Side-chain swaps in a nanobody against a Sel1 repeat protein

This site on a Sel1 repeat family protein from Alphaproteobacteria poses a problem of mixed chemistry. Its largely helical surface sets aromatic and aliphatic side chains among charged and polar ones, and a binder that covers the former risks stripping water from the latter. Each verdict on binding here, like each structure, comes from computation rather than measurement.

Target sequence: MSDNYDEGKAAYDARDYETAFTILKPLAEQGHAEAQYNLGIMYEFGQGIEQDSKEAAKWFYMAAEQGFVKAQYNLGAMYGNGEGVEKDSKEAAQWILMAAEQRHTDAQYKLGLIYGLCEDL

Starting nanobody: QVQLQESGGGLVQAGGSLRLSCAASGSDFIFEEVTWYRQAPGKQREWVATMFLYGLTFYASSVEGRFTLSRDNAKNTVYLQMNSLKPEDTAVYYCNLDVHNTDYWGQGTQVTVSS

Predicted starting complex, target first:
């Protein structure tokens, strides 16, 4: 199965964090941005693993480098607060700006999701 | 399963205040990205405000300085405090919650601001 991400996400959504971690970690190590983001969340909140903000920032960093908007915002905020990383306002601003610039190009995508849910043609 | 319920809407005089709530039911969940939208009759739905996981917030220019997002993790609730309300703020307000790349929507709450 070439796309295990859906299985990992389904396990996470069902709160089966052990299964989710087992599936998502190899995907994240292979460069899957959504899996990297998900591992970041799991480490930040101790879901199935010991809470570790440094590890969370590492996984958010890898997803952020691939342009994952939420990871860029999270990483920027973490640098701004000194959470999981040494506080660095310049680094924070750079990540937040990158995410904000992408936000304009993602607007159609967000609207597409709203359109499908609202069924307003 | 996550269920969202908006509340706090109603009729208010211009210059007044309302606090909208977006409450998630059924479990602990993580507010990764929370967005409020609004839609006035005959108009396109417009973005109002967004809050991200670590508290980073953004507001539409039309509401900046008047509206404030906040959250109460103990209650699994996000709030939109709306001050100095104007007739132009009249709309149905919708809460959108992004949890692990799945979007959840509430049913909307009506806000009516009379002049």
């Amino acid at each position: 199965m070439s796309d295990n991400y859906d299985e990992g996400k389904a396990a996470y959504d069902a709160r089966d964090y052990e299964t989710a971690f087992t599936i998502l970690k190899p995907l994240a190590e292979q460069g899957h941005a959504e899996a990297q983001y998900n591992l970041g969340i799991m480490y930040e909140f101790g879901q199935g693993i010991e809470q570790d903000s440094k590890e969370a920032a590492k996984w958010f960093y890898m997803a952020a480098e691939q342009g994952f908007v939420k990871a860029q915002y999270n990483l920027g905020a973490m640098y701004g607060n000194g959470e999981g990383v040494e506080k660095d306002s310049k680094e924070a601003a750079q990540w937040i700006l990158m995410a904000a610039e992408q936000r304009h190009t993602d607007a159609q995508y967000k609207l597409g999701l709203i359109y499908g849910l609202c069924e307003d043609l | 399963q996550v269920q969202l319920q908006e509340s706090g809407g109603g009729l208010v005089q211009a210059g007044g205040s309302l606090r909208l709530s977006c409450a998630a039911s059924g479990s602990d969940f993580i507010f990764e990205e929370v967005t409020w939208y609004r839609q006035a009759p005959g108009k396109q739905r417009e973005w109002v405000a967004t809050m991200f996981l670590y508290g980073l917030t953004f507001y539409a220019s039309s509401v900046e300085g008047r509206f404030t997002l906040s959250r109460d993790n103990a209650k699994n609730t996000v709030y939109l405090q709306m001050n100095s309300l104007k007739p132009e703020d009249t709309a149905v307000y919708y809460c959108n919650l992004d949890v692990h790349n799945t979007d959840y929507w509430g049913q909307g709450t009506q806000v009516t601001v009379s002049s």

Numbering runs sequentially along each chain, with no antibody scheme. Each variant is built on and compared with the template, meaning the best design so far.

The first variant combines Ile30Val in CDR1 with His100Phe in CDR3, and predicted affinity increases. His100 lay against target Tyr12 and hydrogen-bonded to Asn38. Phenylalanine gives up the bond but keeps both neighbours and adds target Lys9, Leu24 and Met42, which suggests a pocket suited to a nonpolar ring. Binder Asn101 also gains a hydrogen bond to target Tyr5, while Val30 rests on target Phe45 as isoleucine did. Neither swap is tested alone, and both enter the template.

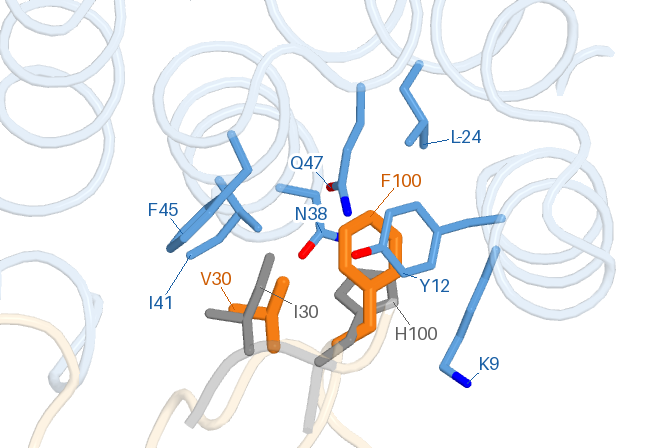
His100Phe and Ile30Val, with old side chains in gray, new ones in orange and target residues, including Tyr12, Leu24, Asn38 and Phe45, in blue. Here and below, any dashes link polar atoms that lie close in one sampled model; the description keeps to bonds found in a majority of the models.

With Leu56Arg in CDR2, the modelled interface deteriorates. Leucine sat against target Ala77 and Ile96, whereas arginine only grazes Gly116. Binder Phe58 picks up target Gly116, but binder Tyr54 loses target Phe60. A long, charged side chain seems a poor match for this small nonpolar patch, and Leu56 stays.

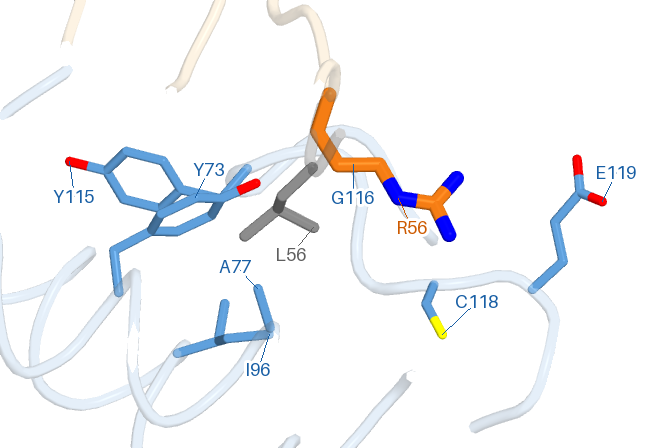
Leu56Arg near target Ala77, Ile96 and Gly116.

Glu32Asp in CDR1 and Phe52Tyr in CDR2 together bring a predicted gain. The shorter acid keeps the hydrogen bond to target Tyr37 and the salt bridge with Lys70, trading contact with Ile41 for packing against that lysine. Tyr52 retains target Tyr73, adds Lys70 and hydrogen-bonds to Arg103. Elsewhere, binder Glu33 settles against target Lys70, and binder Asn101 gains a backbone hydrogen bond with target Lys9. A closer fit around the target's basic residues may explain the joint result, and both swaps are carried forward.

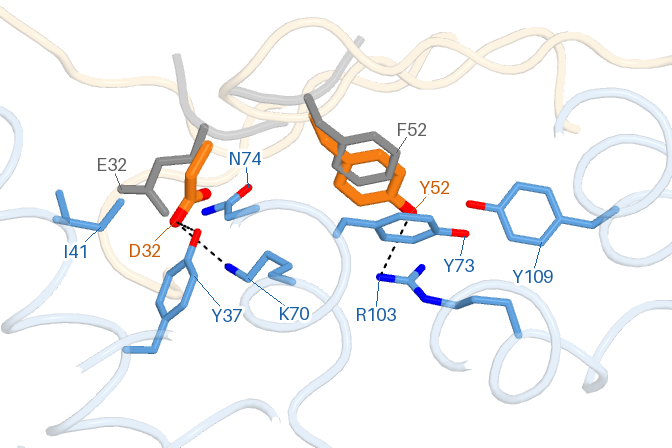
Glu32Asp and Phe52Tyr with target Tyr37, Lys70, Tyr73 and Arg103.

When Phe29Leu and Val30Ile are made in CDR1, the modelled interface improves. The restored isoleucine spans target Ile41 and Phe45, where valine reached only Phe45. Leu29 merely brushes target Arg15, against which phenylalanine had packed. Fuller nonpolar contact at position 30 is a plausible cause, though the two effects cannot be separated. The template takes both.

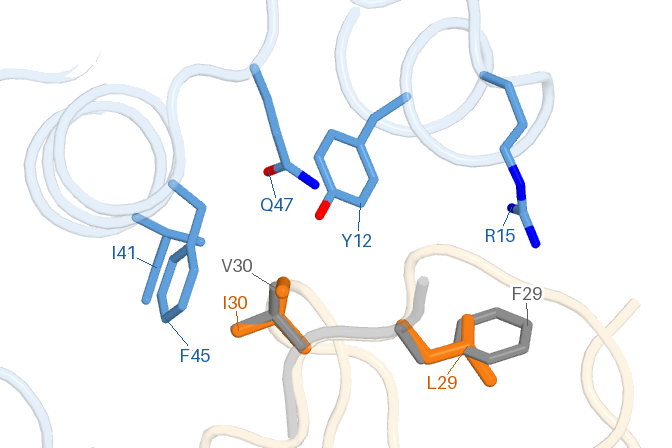
Val30Ile and Phe29Leu beside target Arg15, Ile41 and Phe45.

Pairing Asp32Pro in CDR1 with Tyr54Trp in CDR2 gives a large predicted loss. Proline touches target Ile41 but forfeits the acid's bonds to Tyr37 and Lys70. Tryptophan remains against target Glu44, Ala77, Met78 and Glu83 and adds a backbone hydrogen bond with Asn81, yet it loses tyrosine's hydrogen bond to Glu44 and its contact with Phe60 and Asn74. Either swap could be responsible, since each removes a polar anchor, and neither is kept.

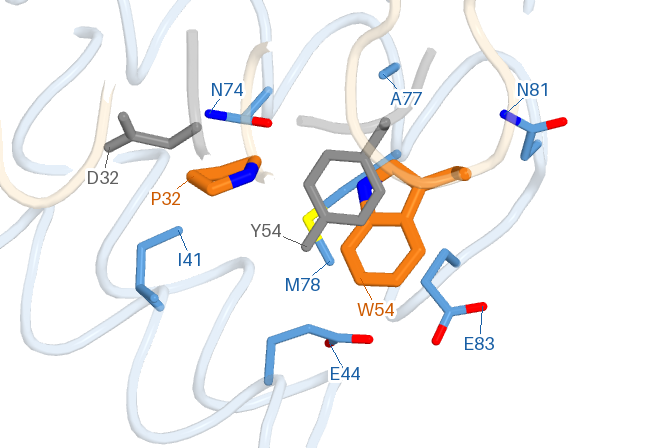
Tyr54Trp and Asp32Pro with target Ile41, Glu44, Met78 and Asn81.

Asp28Glu in CDR1 leaves predicted affinity essentially unchanged. Aspartate skimmed target Arg15, Tyr17 and Gln47, and glutamate makes a backbone hydrogen bond with Arg15. Such a bond at the rim probably competes with water and adds little. The template retains Asp28.

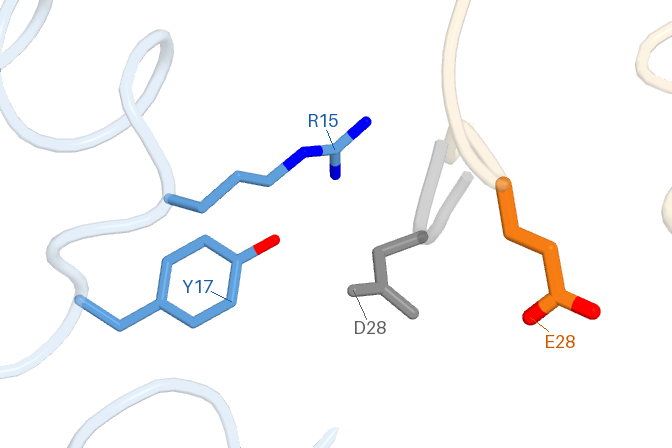
Asp28Glu next to target Arg15 and Tyr17.

After Tyr54Lys in CDR2, predicted affinity decreases sharply. Lysine forms salt bridges with target Glu44 and Glu83 and still meets Asn74, Ala77 and Met78. However, contact with target Phe60 goes, the nanobody shifts, and binder Leu56 leaves target Ala77. Complementary charge apparently cannot replace a ring that fills the pocket while presenting a hydroxyl, so Tyr54 remains.

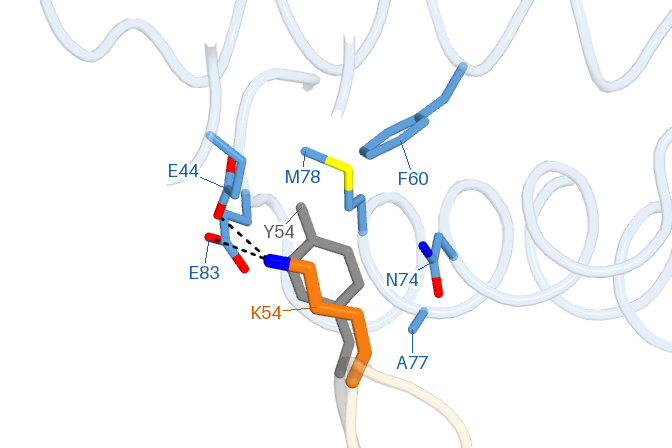
Tyr54Lys among target Glu44, Phe60, Met78 and Glu83.

The variant carrying Asp32Gln in CDR1 and Tyr54Leu in CDR2 shows a large predicted loss. The nanobody cannot be placed reliably, so there are no new contacts to interpret. Chemically, the swaps remove the charge that paired with target Lys70 and the phenol that bonded to target Glu44, and either may matter. Both are dropped.

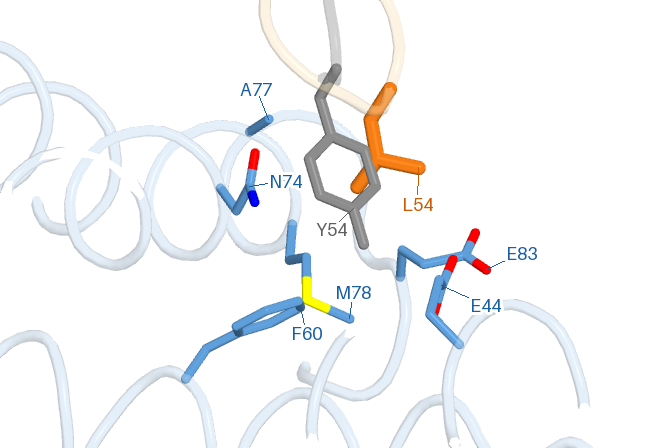
Tyr54Leu with target Glu44, Phe60, Asn74 and Met78.

Leu53Phe in CDR2 makes the modelled interface deteriorate markedly. Leucine touched target Phe45 and Asn74, and phenylalanine keeps only Phe45. Binder Glu33 and Tyr52 lose their packing against target Lys70, although binder Asp98 gains some, and binder Leu56 loses target Ala77. The rigid ring may be too bulky to let its neighbours seat properly. Leu53 stays in the template.

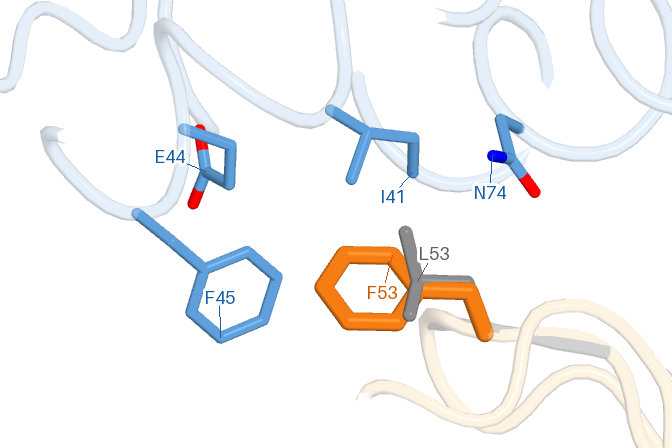
Leu53Phe near target Ile41, Glu44, Phe45 and Asn74.

With Glu33Leu in CDR1 and Tyr52Pro in CDR2, predicted affinity decreases steeply. No dependable arrangement of the complex emerges. In the template, both residues lean on target Lys70 and engage Arg103, the glutamate by a salt bridge and the tyrosine by a hydrogen bond. Neither new side chain can make those bonds, and proline may also distort the loop. The pair is discarded.

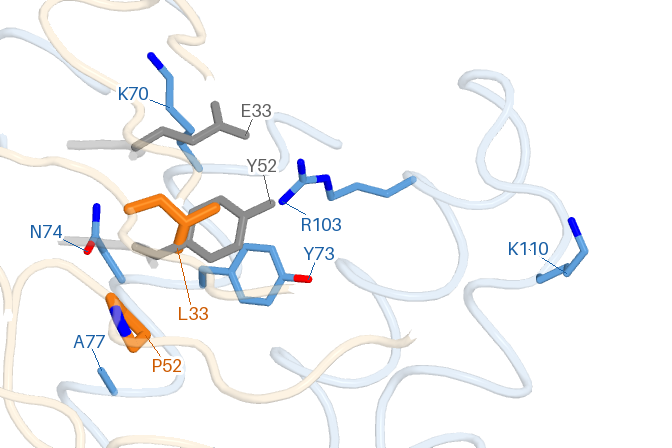
Tyr52Pro and Glu33Leu with target Lys70, Tyr73 and Arg103.

Phe100Ile in CDR3 produces no clear predicted gain or loss. Isoleucine keeps target Lys9, Tyr12, Asn38 and Ile41, gives up Leu24 and Met42, and adds Tyr37. The nanobody moves, shedding some contacts while binder Glu33 gains a salt bridge with target Lys70 and binder Val99 a backbone hydrogen bond with target Lys9. These changes may offset the shorter reach, so an aromatic ring appears not to be essential. The template keeps Phe100.

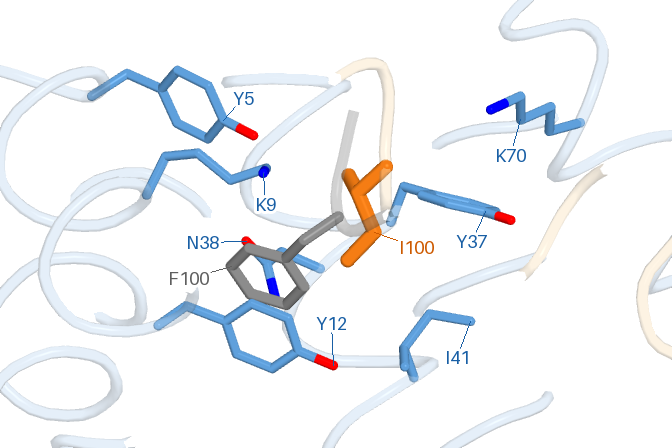
Phe100Ile among target Lys9, Tyr12, Tyr37, Asn38 and Ile41.

Ser27Thr in CDR1 with Phe100Leu in CDR3 yields a predicted loss. Threonine lacks serine's backbone hydrogen bond with target Arg15, and leucine adds target Tyr37 but misses Leu24, Ile41 and Met42. As the nanobody repositions, its Asn101 loses the backbone bond with target Lys9. Leucine may fit the pocket less well than isoleucine, but the swap at position 27 prevents a clean comparison. Neither is adopted.

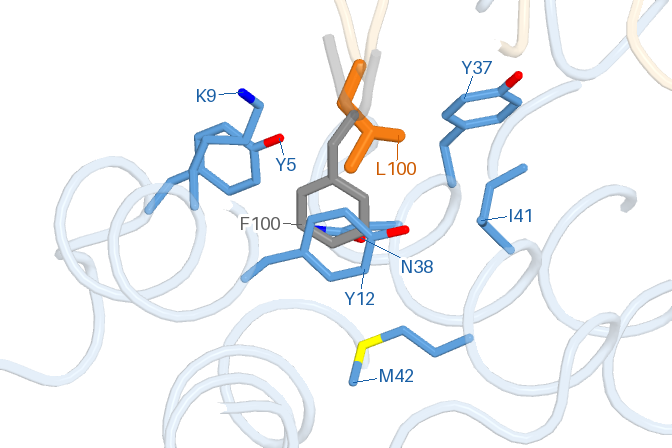
Phe100Leu with target Lys9, Tyr12, Asn38, Ile41 and Met42.

When CDR2 receives Leu53His and Phe58Asp, the modelled interface deteriorates severely. Histidine holds target Phe45 and exchanges Asn74 for Ile41. Aspartate hydrogen-bonds to target Tyr73, where phenylalanine had covered Tyr73, Tyr109 and Leu113. The binder shifts, parting its Tyr54 from target Phe60 and its Leu56 from target Ala77. Polar groups probably serve these hydrophobic contacts poorly, and the template stands.

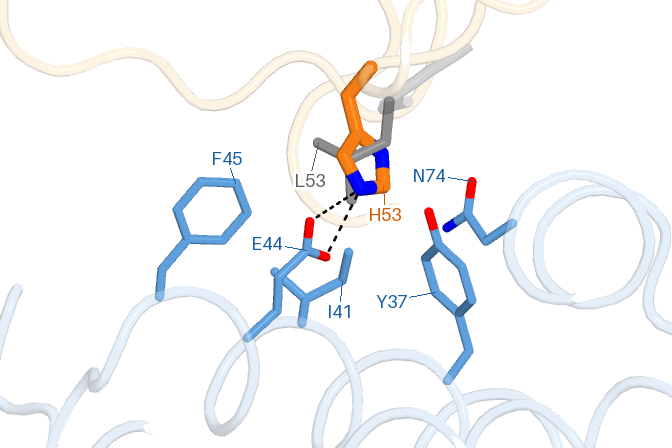
Leu53His beside target Ile41, Phe45 and Asn74.

Combining Gly26Tyr in CDR1 with Tyr52Trp in CDR2 causes a large predicted loss. Position 26 hardly reaches target Arg15 with either residue. Tryptophan still lies against target Lys70 and Tyr73 but makes no hydrogen bond to Arg103. Binder Ser27, Tyr54 and Leu56 also lose their respective links to target Arg15, Phe60 and Ala77. The larger ring may crowd CDR2, or replacing glycine may strain CDR1. Both swaps are left behind.

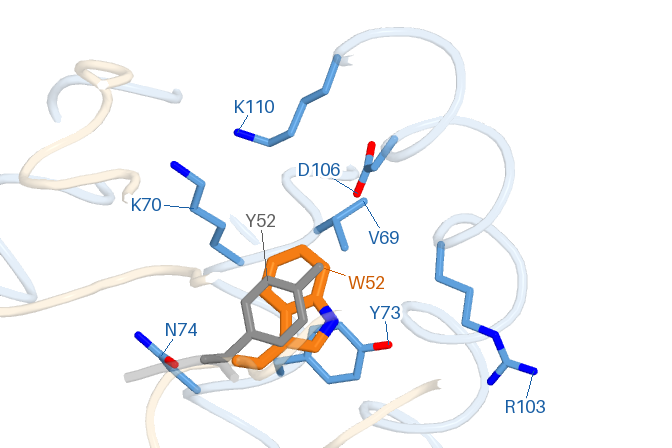
Tyr52Trp near target Lys70, Tyr73 and Arg103.

With Phe31Ile in CDR1, predicted affinity increases. Neither residue makes a consistent contact with the target, so the contacts do not explain the result. An effect on loop shape between binder Ile30 and Asp32 is possible but unproven. Ile31 joins the template.

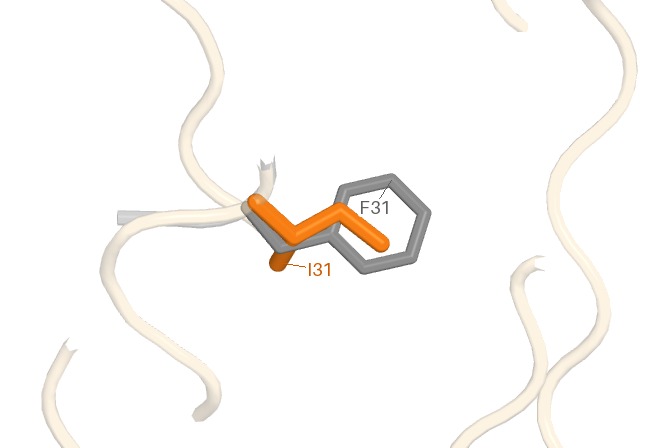
Phe31Ile, with no target residue close enough to be drawn.

Phe100Gly in CDR3 leads to a steep decrease in predicted affinity. The ring filled the space lined by target Lys9, Tyr12, Leu24, Asn38, Ile41 and Met42, while glycine makes only glancing contacts. The nanobody shifts, and its Asn101 loses the backbone bond with target Lys9. An emptied pocket and a looser loop are likely causes, and Phe100 is retained.

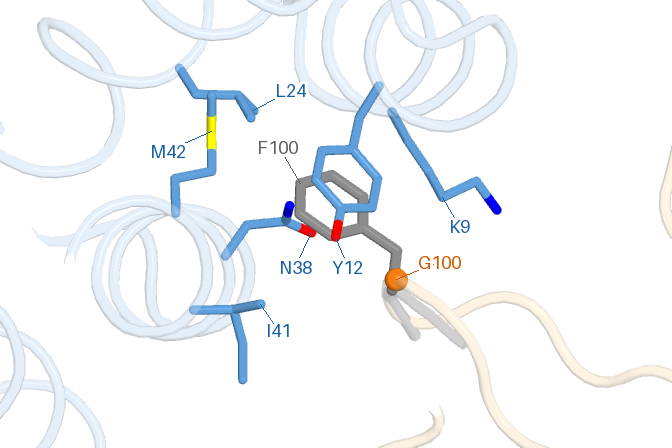
Phe100Gly among target Lys9, Tyr12, Leu24, Asn38, Ile41 and Met42.

After Leu29Ile in CDR1, the modelled interface holds about steady. Both isomers only skirt target Arg15, so their branching seems to matter little at this edge. Leu29 stays.

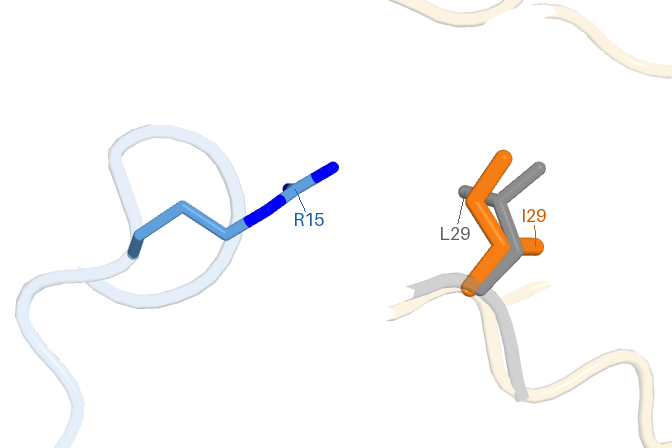
Leu29Ile next to target Arg15.

Leu53Gln and Tyr54Val in CDR2 give a predicted loss. Glutamine keeps target Phe45 but not Asn74. Valine meets target Tyr73, Asn74 and Ala77 but no longer reaches Glu44, Phe60 or Met78. The nanobody moves, breaking the salt bridge between its Asp32 and target Lys70 and bringing its own framework Tyr37 and Trp47 against target Leu111. Those new contacts apparently fail to compensate, and the template is unchanged.

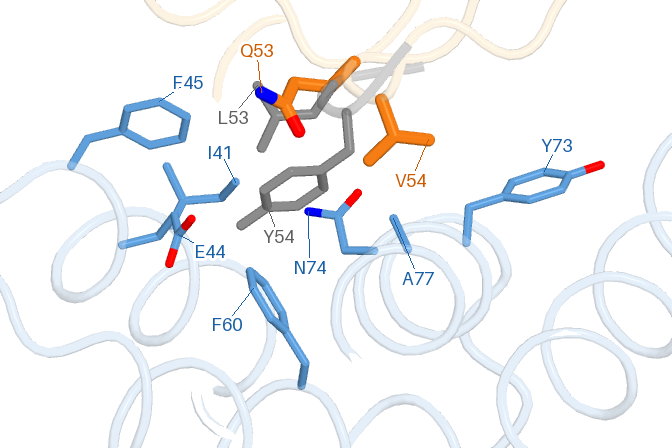
Tyr54Val and Leu53Gln with target Glu44, Phe45, Phe60, Tyr73 and Asn74.

The best design overall carries Phe29Leu, Phe31Ile, Glu32Asp, Phe52Tyr and His100Phe, with position 30 back at isoleucine. It shows a large predicted gain over the start, and its interface is modelled with confidence.

Final sequence: QVQLQESGGGLVQAGGSLRLSCAASGSDLIIDEVTWYRQAPGKQREWVATMYLYGLTFYASSVEGRFTLSRDNAKNTVYLQMNSLKPEDTAVYYCNLDVFNTDYWGQGTQVTVSS

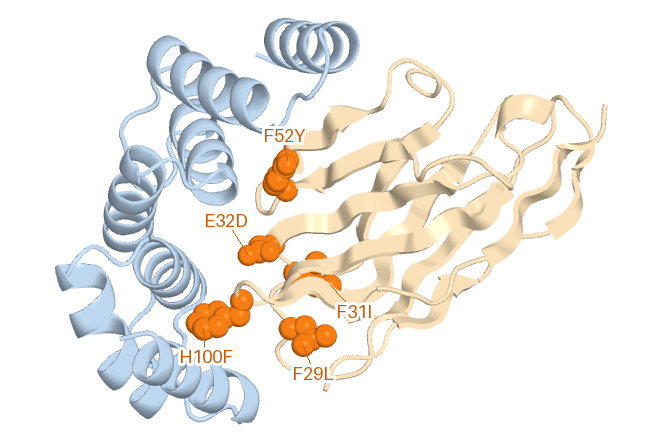
The whole final complex, with the target in pale blue, the binder in pale orange and side chains that differ from the start as orange spheres.

Against this target, the predictions favor closely fitted hydrophobic side chains around a cluster of acids. Binder Asp32 and Asp98 pair with target Lys70, and binder Glu33 with target Arg103. Binder position 100 calls for nonpolar bulk against target Tyr12 and its neighbours, with phenylalanine and isoleucine about equal. Binder Ile30 covers target Ile41 and Phe45, and isoleucine is preferred to phenylalanine at binder position 31 despite having no steady partner.

In CDR2, the predictions favor tyrosine at position 54, where it hydrogen-bonds to target Glu44 and reaches Phe60 and Met78. They also favor leucines at 53 and 56, and the rings of Tyr52 and Phe58 against target Tyr73. The evidence for those two rings comes only from paired swaps, and the bond from Tyr52 to target Arg103 is not seen in the final model.

Conservative swaps at binder positions 28 and 29 make little predicted difference. The clearest things to avoid are glycine at 100, phenylalanine at 53, and the long, positively charged side chains tried at 54 and 56, even where target acids lie close by. Every variant that removes an acid from 32 or 33 also shows a large predicted loss, though always alongside a second swap, so those charges are best kept.